Mutating a minibinder against a Trebonia DUF2188 protein

The binder covers a stretch of β-sheet bearing tryptophans, together with neighboring loops and nearby helical residues, on a DUF2188 domain-containing protein from Trebonia. All structures and binding outcomes here are computed, not measured.

Target sequence: MAGSDEQAAQLEADFPGWHIWHSNAGRWWATRTGLVVRRDDLGTGRVMTLDADDAGALREELAAQISLDREVGA

Starting minibinder, 85 residues: SRELAIAQLRKLYKDLSEAHKKGEMDVEKLISEKGKYEEDVQKALRRVKKHYEDNKNTPPEKVSKEEIDEVVLNMIKRALLSLEQ

The predicted pose of the binder on its target:
Amino acid sequence: MAGSDEQAAQLEADFPGWHIWHSNAGRWWATRTGLVVRRDDLGTGRVMTLDADDAGALREELAAQISLDREVGA
Amino acid sequence: SRELAIAQLRKLYKDLSEAHKKGEMDVEKLISEKGKYEEDVQKALRRVKKHYEDNKNTPPEKVSKEEIDEVVLNMIKRALLSLEQ
Repeated sequence: MAGSDEQAAQLEADFPGWHIWHSNAGRWWATRTGLVVRRDDLGTGRVMTLDADDAGALREELAAQISLDREVGA
Repeated sequence: SRELAIAQLRKLYKDLSEAHKKGEMDVEKLISEKGKYEEDVQKALRRVKKHYEDNKNTPPEKVSKEEIDEVVLNMIKRALLSLEQ
């Protein structure tokens, strides 16, 4: 099975524009690397950061963000 | 009061956003000053402390200070929006 560094690298390859890491506390984190989603994107559901209990749950959150990004027009 | 907590979070978000842009955010100082805030803000800052302590020992090649600071800023924003509901 791939270690957490390899899983993070795979998630980054699958989700360009996000940096992914596994914290010392065992949570999975993602943050956008090149686009600052600031003020008033809450109506769209887009966020600058995500966290999840495991890599699979984070992947689901990332996929939802990609879908939201496409709805807003890019 | 709730109104004071909202005002405190708004000021924190503005100040932290400005510091973040300059690369000058000091999360440890923010945590050390937690006690001067309203209880709803202190709750948010306890979550910030937990996140910061969890991530600060992660090797810098995995997560940069700027990214850790972005998570902190997002936590403050989420707390603010929750109270404004």

The binder meets this surface with helix 3, helix 4 and the loop between them. Each design is made from and compared with the template, the best design so far, and its mutations carry forward only if it becomes the new template. Mutations always refer to binder residues.

Would the binder bind better or worse after Asp54→Gln? Far worse, by prediction. Asp54 on helix 3 rests against the target's Ala25, whereas the glutamine design cannot be placed reliably on the target. The site may need aspartate's shortness, its charge or both.

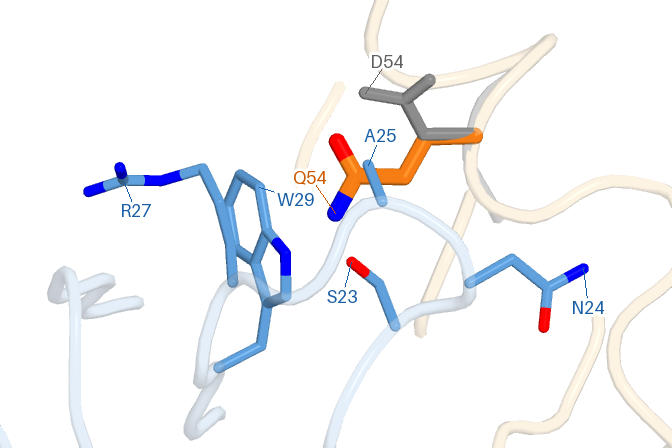
Asp54→Gln laid onto the template's pose, with the old side chain gray, the new one orange and target residues, including Ala25, Arg27 and Trp29, blue. The close-ups each come from a single predicted structure, whose polar contacts are dashed; some don't hold up in repeat predictions, and the text doesn't count them.

Does Arg78→Glu with Leu81→Tyr help, hurt or make no difference? It helps predicted binding, and this design becomes the template. On helix 4, Arg78 only grazes the target, while Glu78 hydrogen-bonds to the backbone of target Met48. Tyr81 keeps leucine's contact with target Leu42 and also reaches Arg38 and Arg39. Elsewhere, binder Lys50 gains a salt bridge to target Asp51. Either mutation could be responsible.

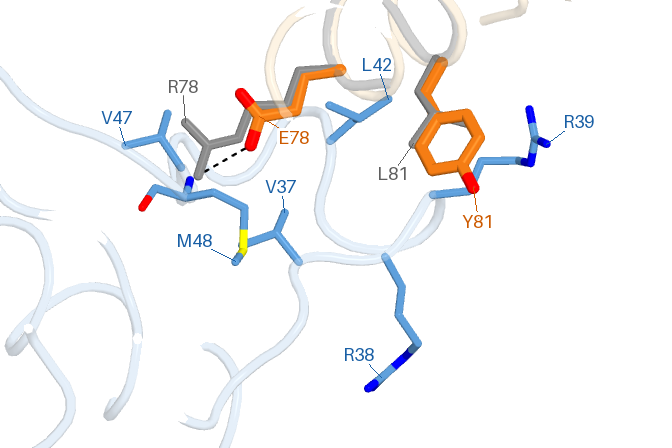
Arg78→Glu and Leu81→Tyr near target Arg38, Arg39, Leu42 and Met48, with the old binder laid onto the new pose.

Is binding preserved, improved or reduced following Thr58→Ile? Greatly reduced, in the model. Both loop side chains touch target Ser23, but isoleucine has no hydroxyl and loses the hydrogen bond to the target's Asn24 backbone, a plausible cause. Other contacts shift too, with binder Asp54 leaving target Arg27.

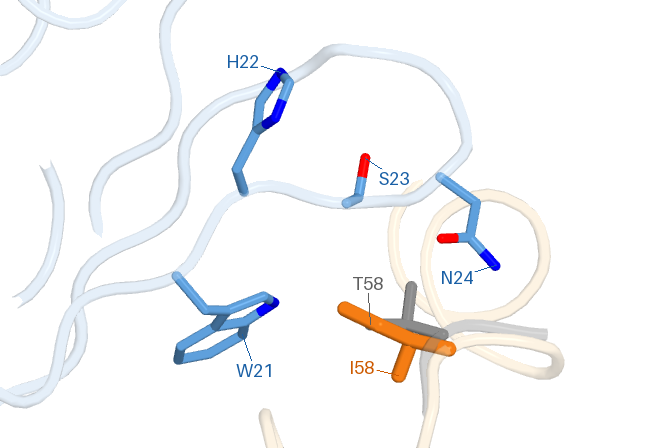
Thr58→Ile beside target Ser23 and Asn24.

Would Ser82→Asn be a step backward? No, the prediction is more like standing still, and the template stays. Either side chain at this helix 4 position merely brushes target Leu42, so there seems little to gain or lose.

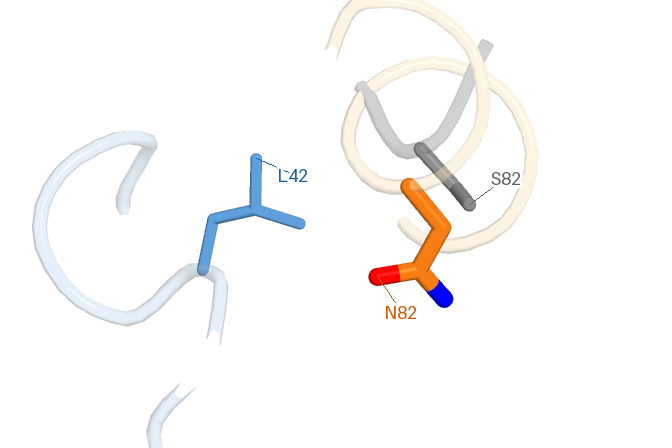
Ser82→Asn beside target Leu42.

Is Glu67→Met a gain-of-affinity mutation? Yes, predicted affinity improves, and Met67 joins the template. The helix 4 glutamate hardly reaches target His19, while methionine lies against His19, Trp21 and Thr31. A flexible, nonpolar side chain probably suits this partly aromatic patch better than a carboxylate does.

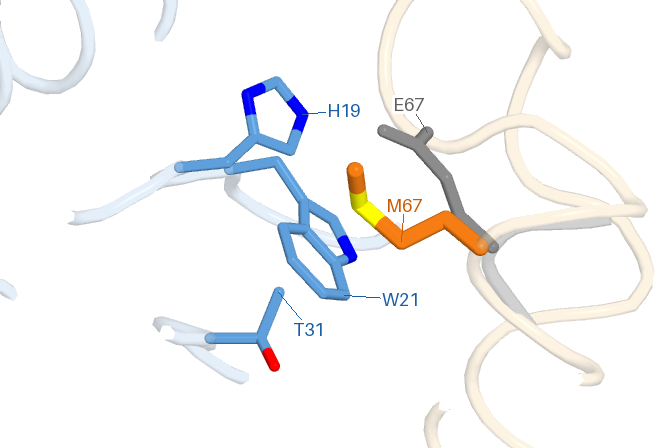
Glu67→Met with target His19, Trp21 and Thr31.

Were the binder to carry Lys62→Tyr and Asn74→Asp, how would it fare? It is expected to do far worse than the template. Loop residue Lys62 forms a salt bridge with target Asp5 and a backbone hydrogen bond to His19, and Asn74 on helix 4 touches target Met48. The mutated binder has no dependable bound arrangement. Losing the salt bridge or adding a negative charge could each be to blame.

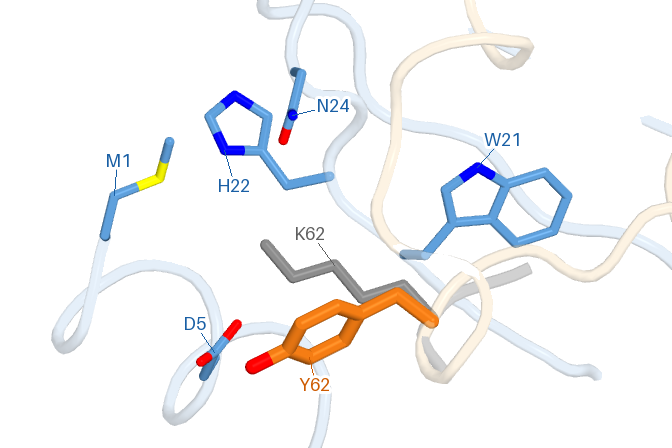
Lys62→Tyr laid onto the template's pose, near target Asp5, Trp21 and His22.

Would binding be better or worse after Met67→Lys and Tyr81→Lys? Much worse, as modelled. Lys67 keeps target Thr31 but loses His19 and Trp21, and Lys81 keeps target Arg39 and Leu42 but loses Arg38. Thinner packing and a positive charge near arginines are both plausible costs, though their shares are unknown.

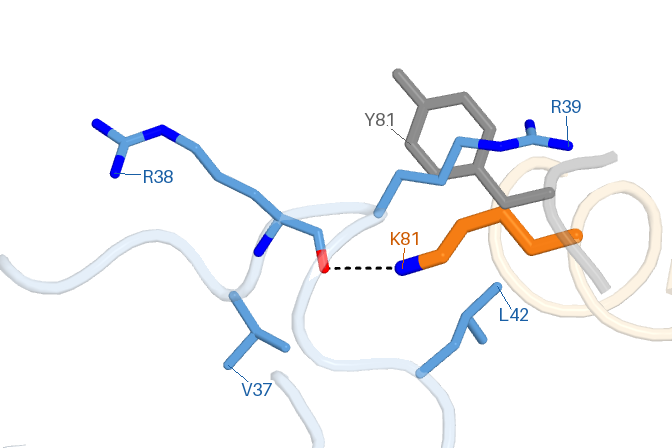
Tyr81→Lys among target Val37, Arg38, Arg39 and Leu42.

Is Asn55→Tyr with Val63→Ile helpful, harmful or neutral? Very harmful to predicted binding. Asn55 on helix 3 hydrogen-bonds to target Trp21 and lies against Trp29, whereas tyrosine only skims Trp21. Loop position 63 touches that tryptophan either way. Binder Asp54 and Thr58 also lose contacts, suggesting that added bulk disturbs the local fit.

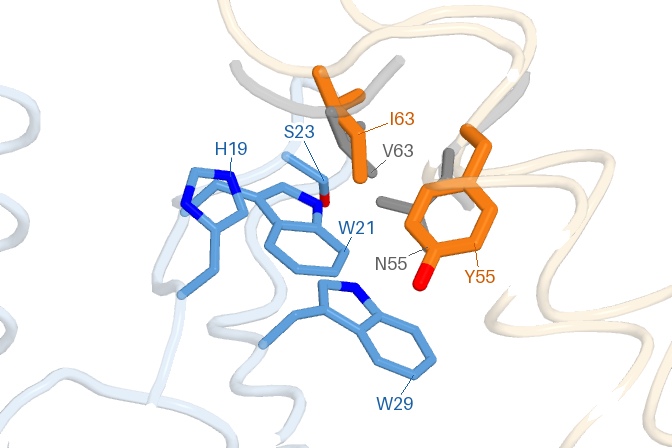
Asn55→Tyr and Val63→Ile around target Trp21 and Trp29.

Does Met75→Phe preserve, improve or reduce binding? It roughly preserves computed binding, and the template keeps methionine. Met75 on helix 4 has no lasting contact with the target. Phenylalanine reaches target Thr49, but binder Tyr81 loses target Arg38, perhaps cancelling any benefit.

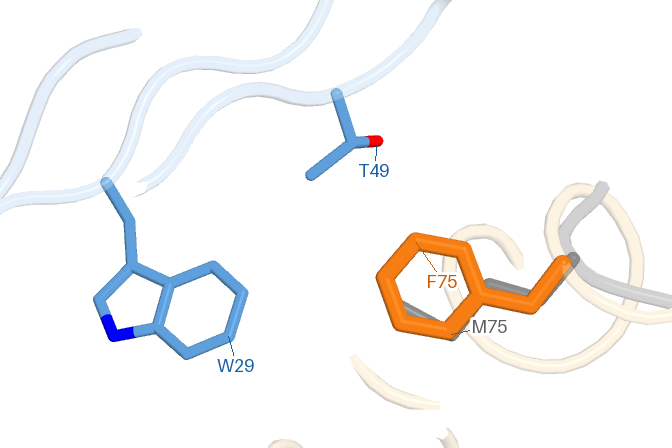
Met75→Phe near target Trp29 and Thr49.

Would His51→Phe set this binder back? No, it is a predicted step forward, and Phe51 enters the template. The helix 3 histidine leans on target Trp29, while phenylalanine meets both Trp21 and Trp29. A nonpolar ring probably fits these tryptophans better. Meanwhile, binder Val71 gains target Thr31, and binder Asn55 loses target Trp29.

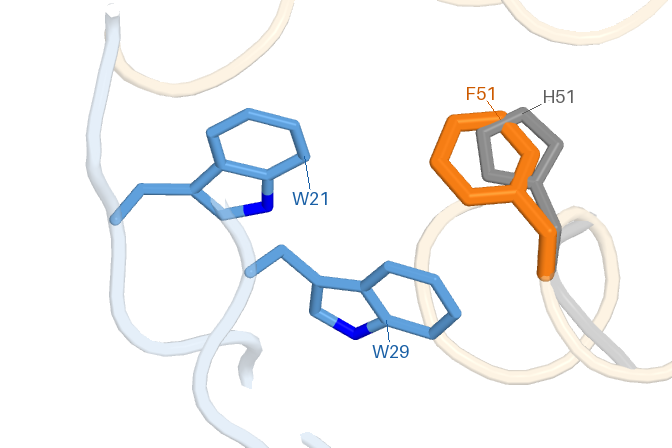
His51→Phe with target Trp21 and Trp29.

Do Phe51→Tyr and Val63→Ile bring a gain in affinity? No, predicted affinity falls sharply. Position 51 still meets both target tryptophans and position 63 still meets Trp21, so the contacts do not explain the fall. Ile63 has now appeared in two much poorer designs, which makes it suspect, but neither tests it alone.

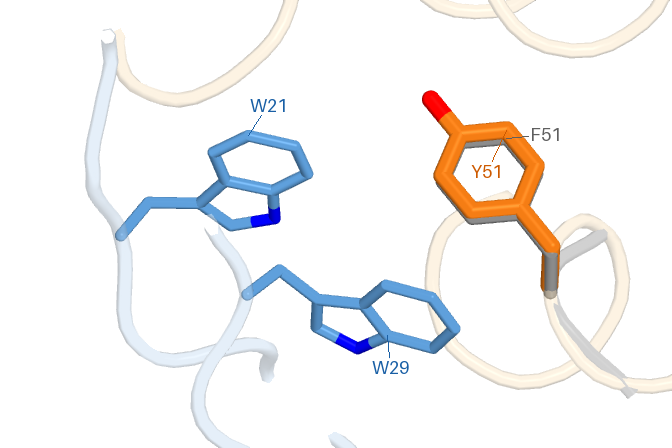
Phe51→Tyr with target Trp21 and Trp29.

How would a binder carrying Asn55→Val and Met67→Val fare? It is expected to be on par with the template, which stays. Val55 gives up the hydrogen bond to target Trp21 but touches both tryptophans. Val67 keeps target His19 and trades Thr31 for Trp21. The hydrogen bond appears dispensable, at least in this pairing.

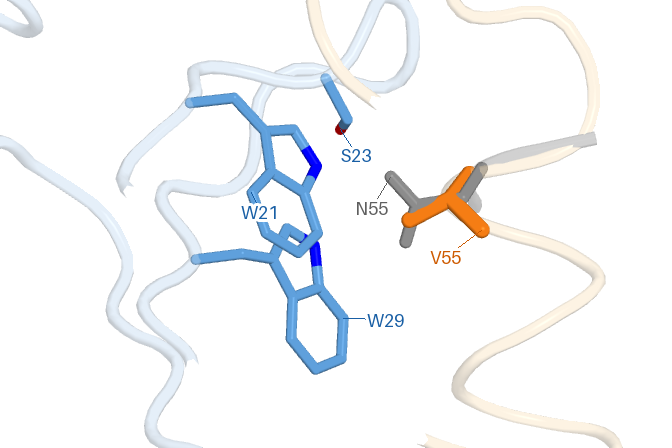
Asn55→Val near target Trp21, Ser23 and Trp29.

Would the binder bind better or worse after Lys50→Met? Neither, it is predicted to be similar, and lysine stays. Lys50 on helix 3 pairs with target Asp51 but sits near the like-charged Arg27. Methionine rests on target Trp29 instead, while binder Arg47 takes over the salt bridge, which may compensate.

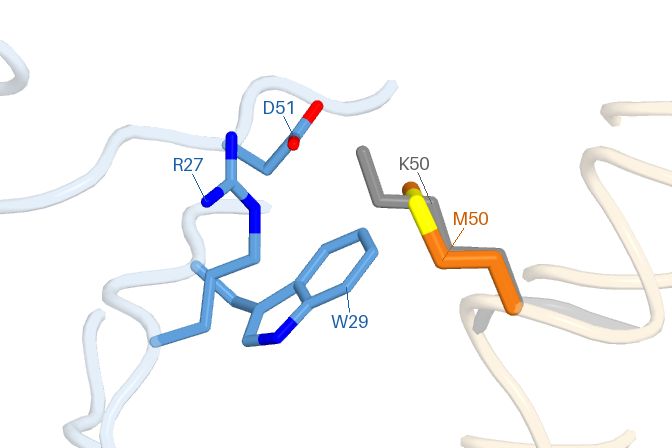
Lys50→Met among target Arg27, Trp29 and Asp51.

Does Asp54→Glu with Glu78→Asn help, hurt or change nothing? It hurts modelled binding. Unlike Asp54, the longer Glu54 neither touches target Arg27 nor hydrogen-bonds to Trp29, and its charge lies close to target Asp51. Asn78 loses the bond to the target's Met48 backbone and scarcely reaches Val37 and Leu42. Binder Lys50 also loses its salt bridge. Both mutations may contribute.

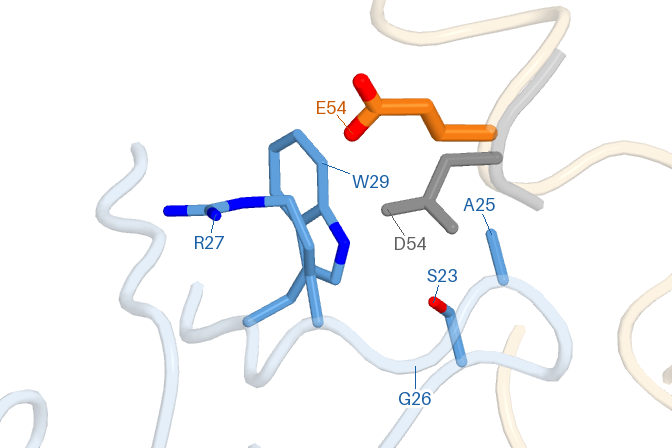
Asp54→Glu beside target Ala25, Arg27 and Trp29.

Is binding preserved, improved or reduced following Arg47→Lys and Glu78→Lys? Improved, by prediction, and both join the template. Arg47 on helix 3 only grazes target Thr49, and Lys47 has no persistent partner. Lys78 exchanges glutamate's bond to target Met48 for packing against Val37, while binder Asn74 gains a hydrogen bond to that valine's backbone. Helix 4 may sit better along this target loop, though neither mutation can be credited alone.

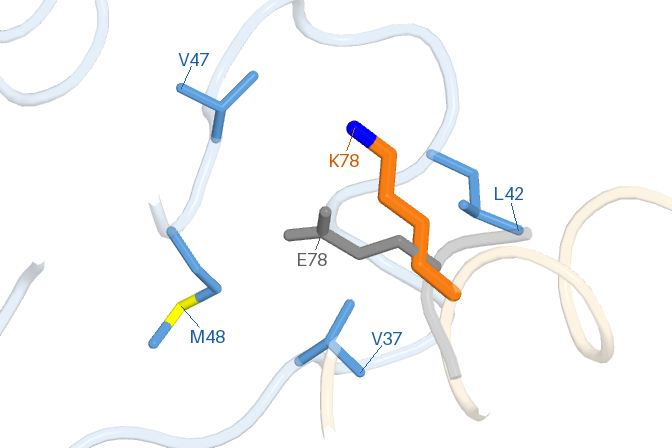
Glu78→Lys near target Val37, Leu42 and Met48.

Would Pro59→Gly with Lys78→Glu be a step backward? Yes, predicted binding worsens. Pro59 lightly touches target Asn24, glycine makes no stable contact, and position 78 meets target Val37 either way. These contacts explain little, but glycine may loosen the binder's loop, or the charge reversal may matter.

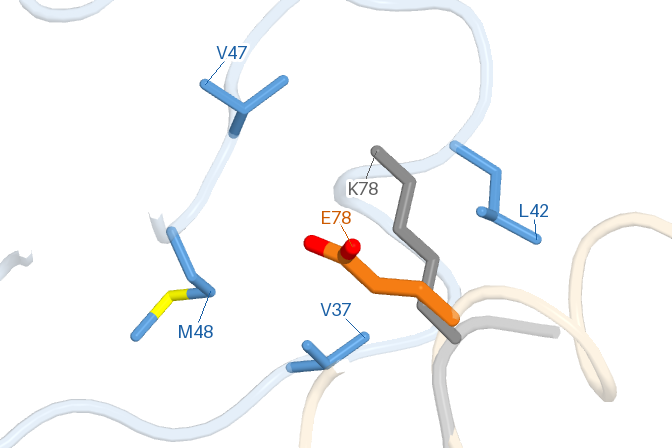
Lys78→Glu near target Val37, Leu42 and Met48.

The best design overall carries Arg47→Lys, His51→Phe, Glu67→Met, Arg78→Lys and Leu81→Tyr. It is predicted to bind far better than the start, with a confidently modelled interface.

Final sequence: SRELAIAQLRKLYKDLSEAHKKGEMDVEKLISEKGKYEEDVQKALRKVKKFYEDNKNTPPEKVSKEMIDEVVLNMIKKALYSLEQ

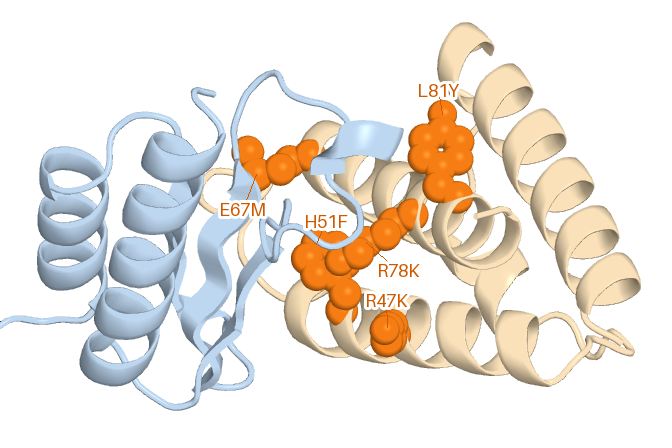
The final complex, with the target pale blue, the binder pale orange and side chains that differ from the start as orange spheres.

What does this target want from a binder? The predictions favor nonpolar side chains over its His19, Trp21 and Trp29. Binder Phe51 and Met67 are the clearest cases, each an improvement on its own, with Val63 and Val71 packing alongside. Beside this patch they favor small polar residues: Asp54, which hydrogen-bonds to target Ser23 and Trp29 in the final design, and Thr58, which bonds to the target's Asn24 backbone.

Binder Lys62 and Lys50 pair with target Asp5 and Asp51 respectively, although Lys50 is replaceable. Along the target's stretch from Val37 to Leu42, the predictions favor binder Asn74, Lys78 and Tyr81, on evidence from paired mutations only. Binder positions 75 and 82 tolerate the changes tried, as do 55 and 67 when both become valine.

The predictions argue against lengthening Asp54 or replacing Thr58 with isoleucine. Less certainly, since these mutations came in pairs, they disfavor tyrosine at 51, 55 or 62, glycine at 59, isoleucine at 63, aspartate at 74 and lysine at 67 or 81.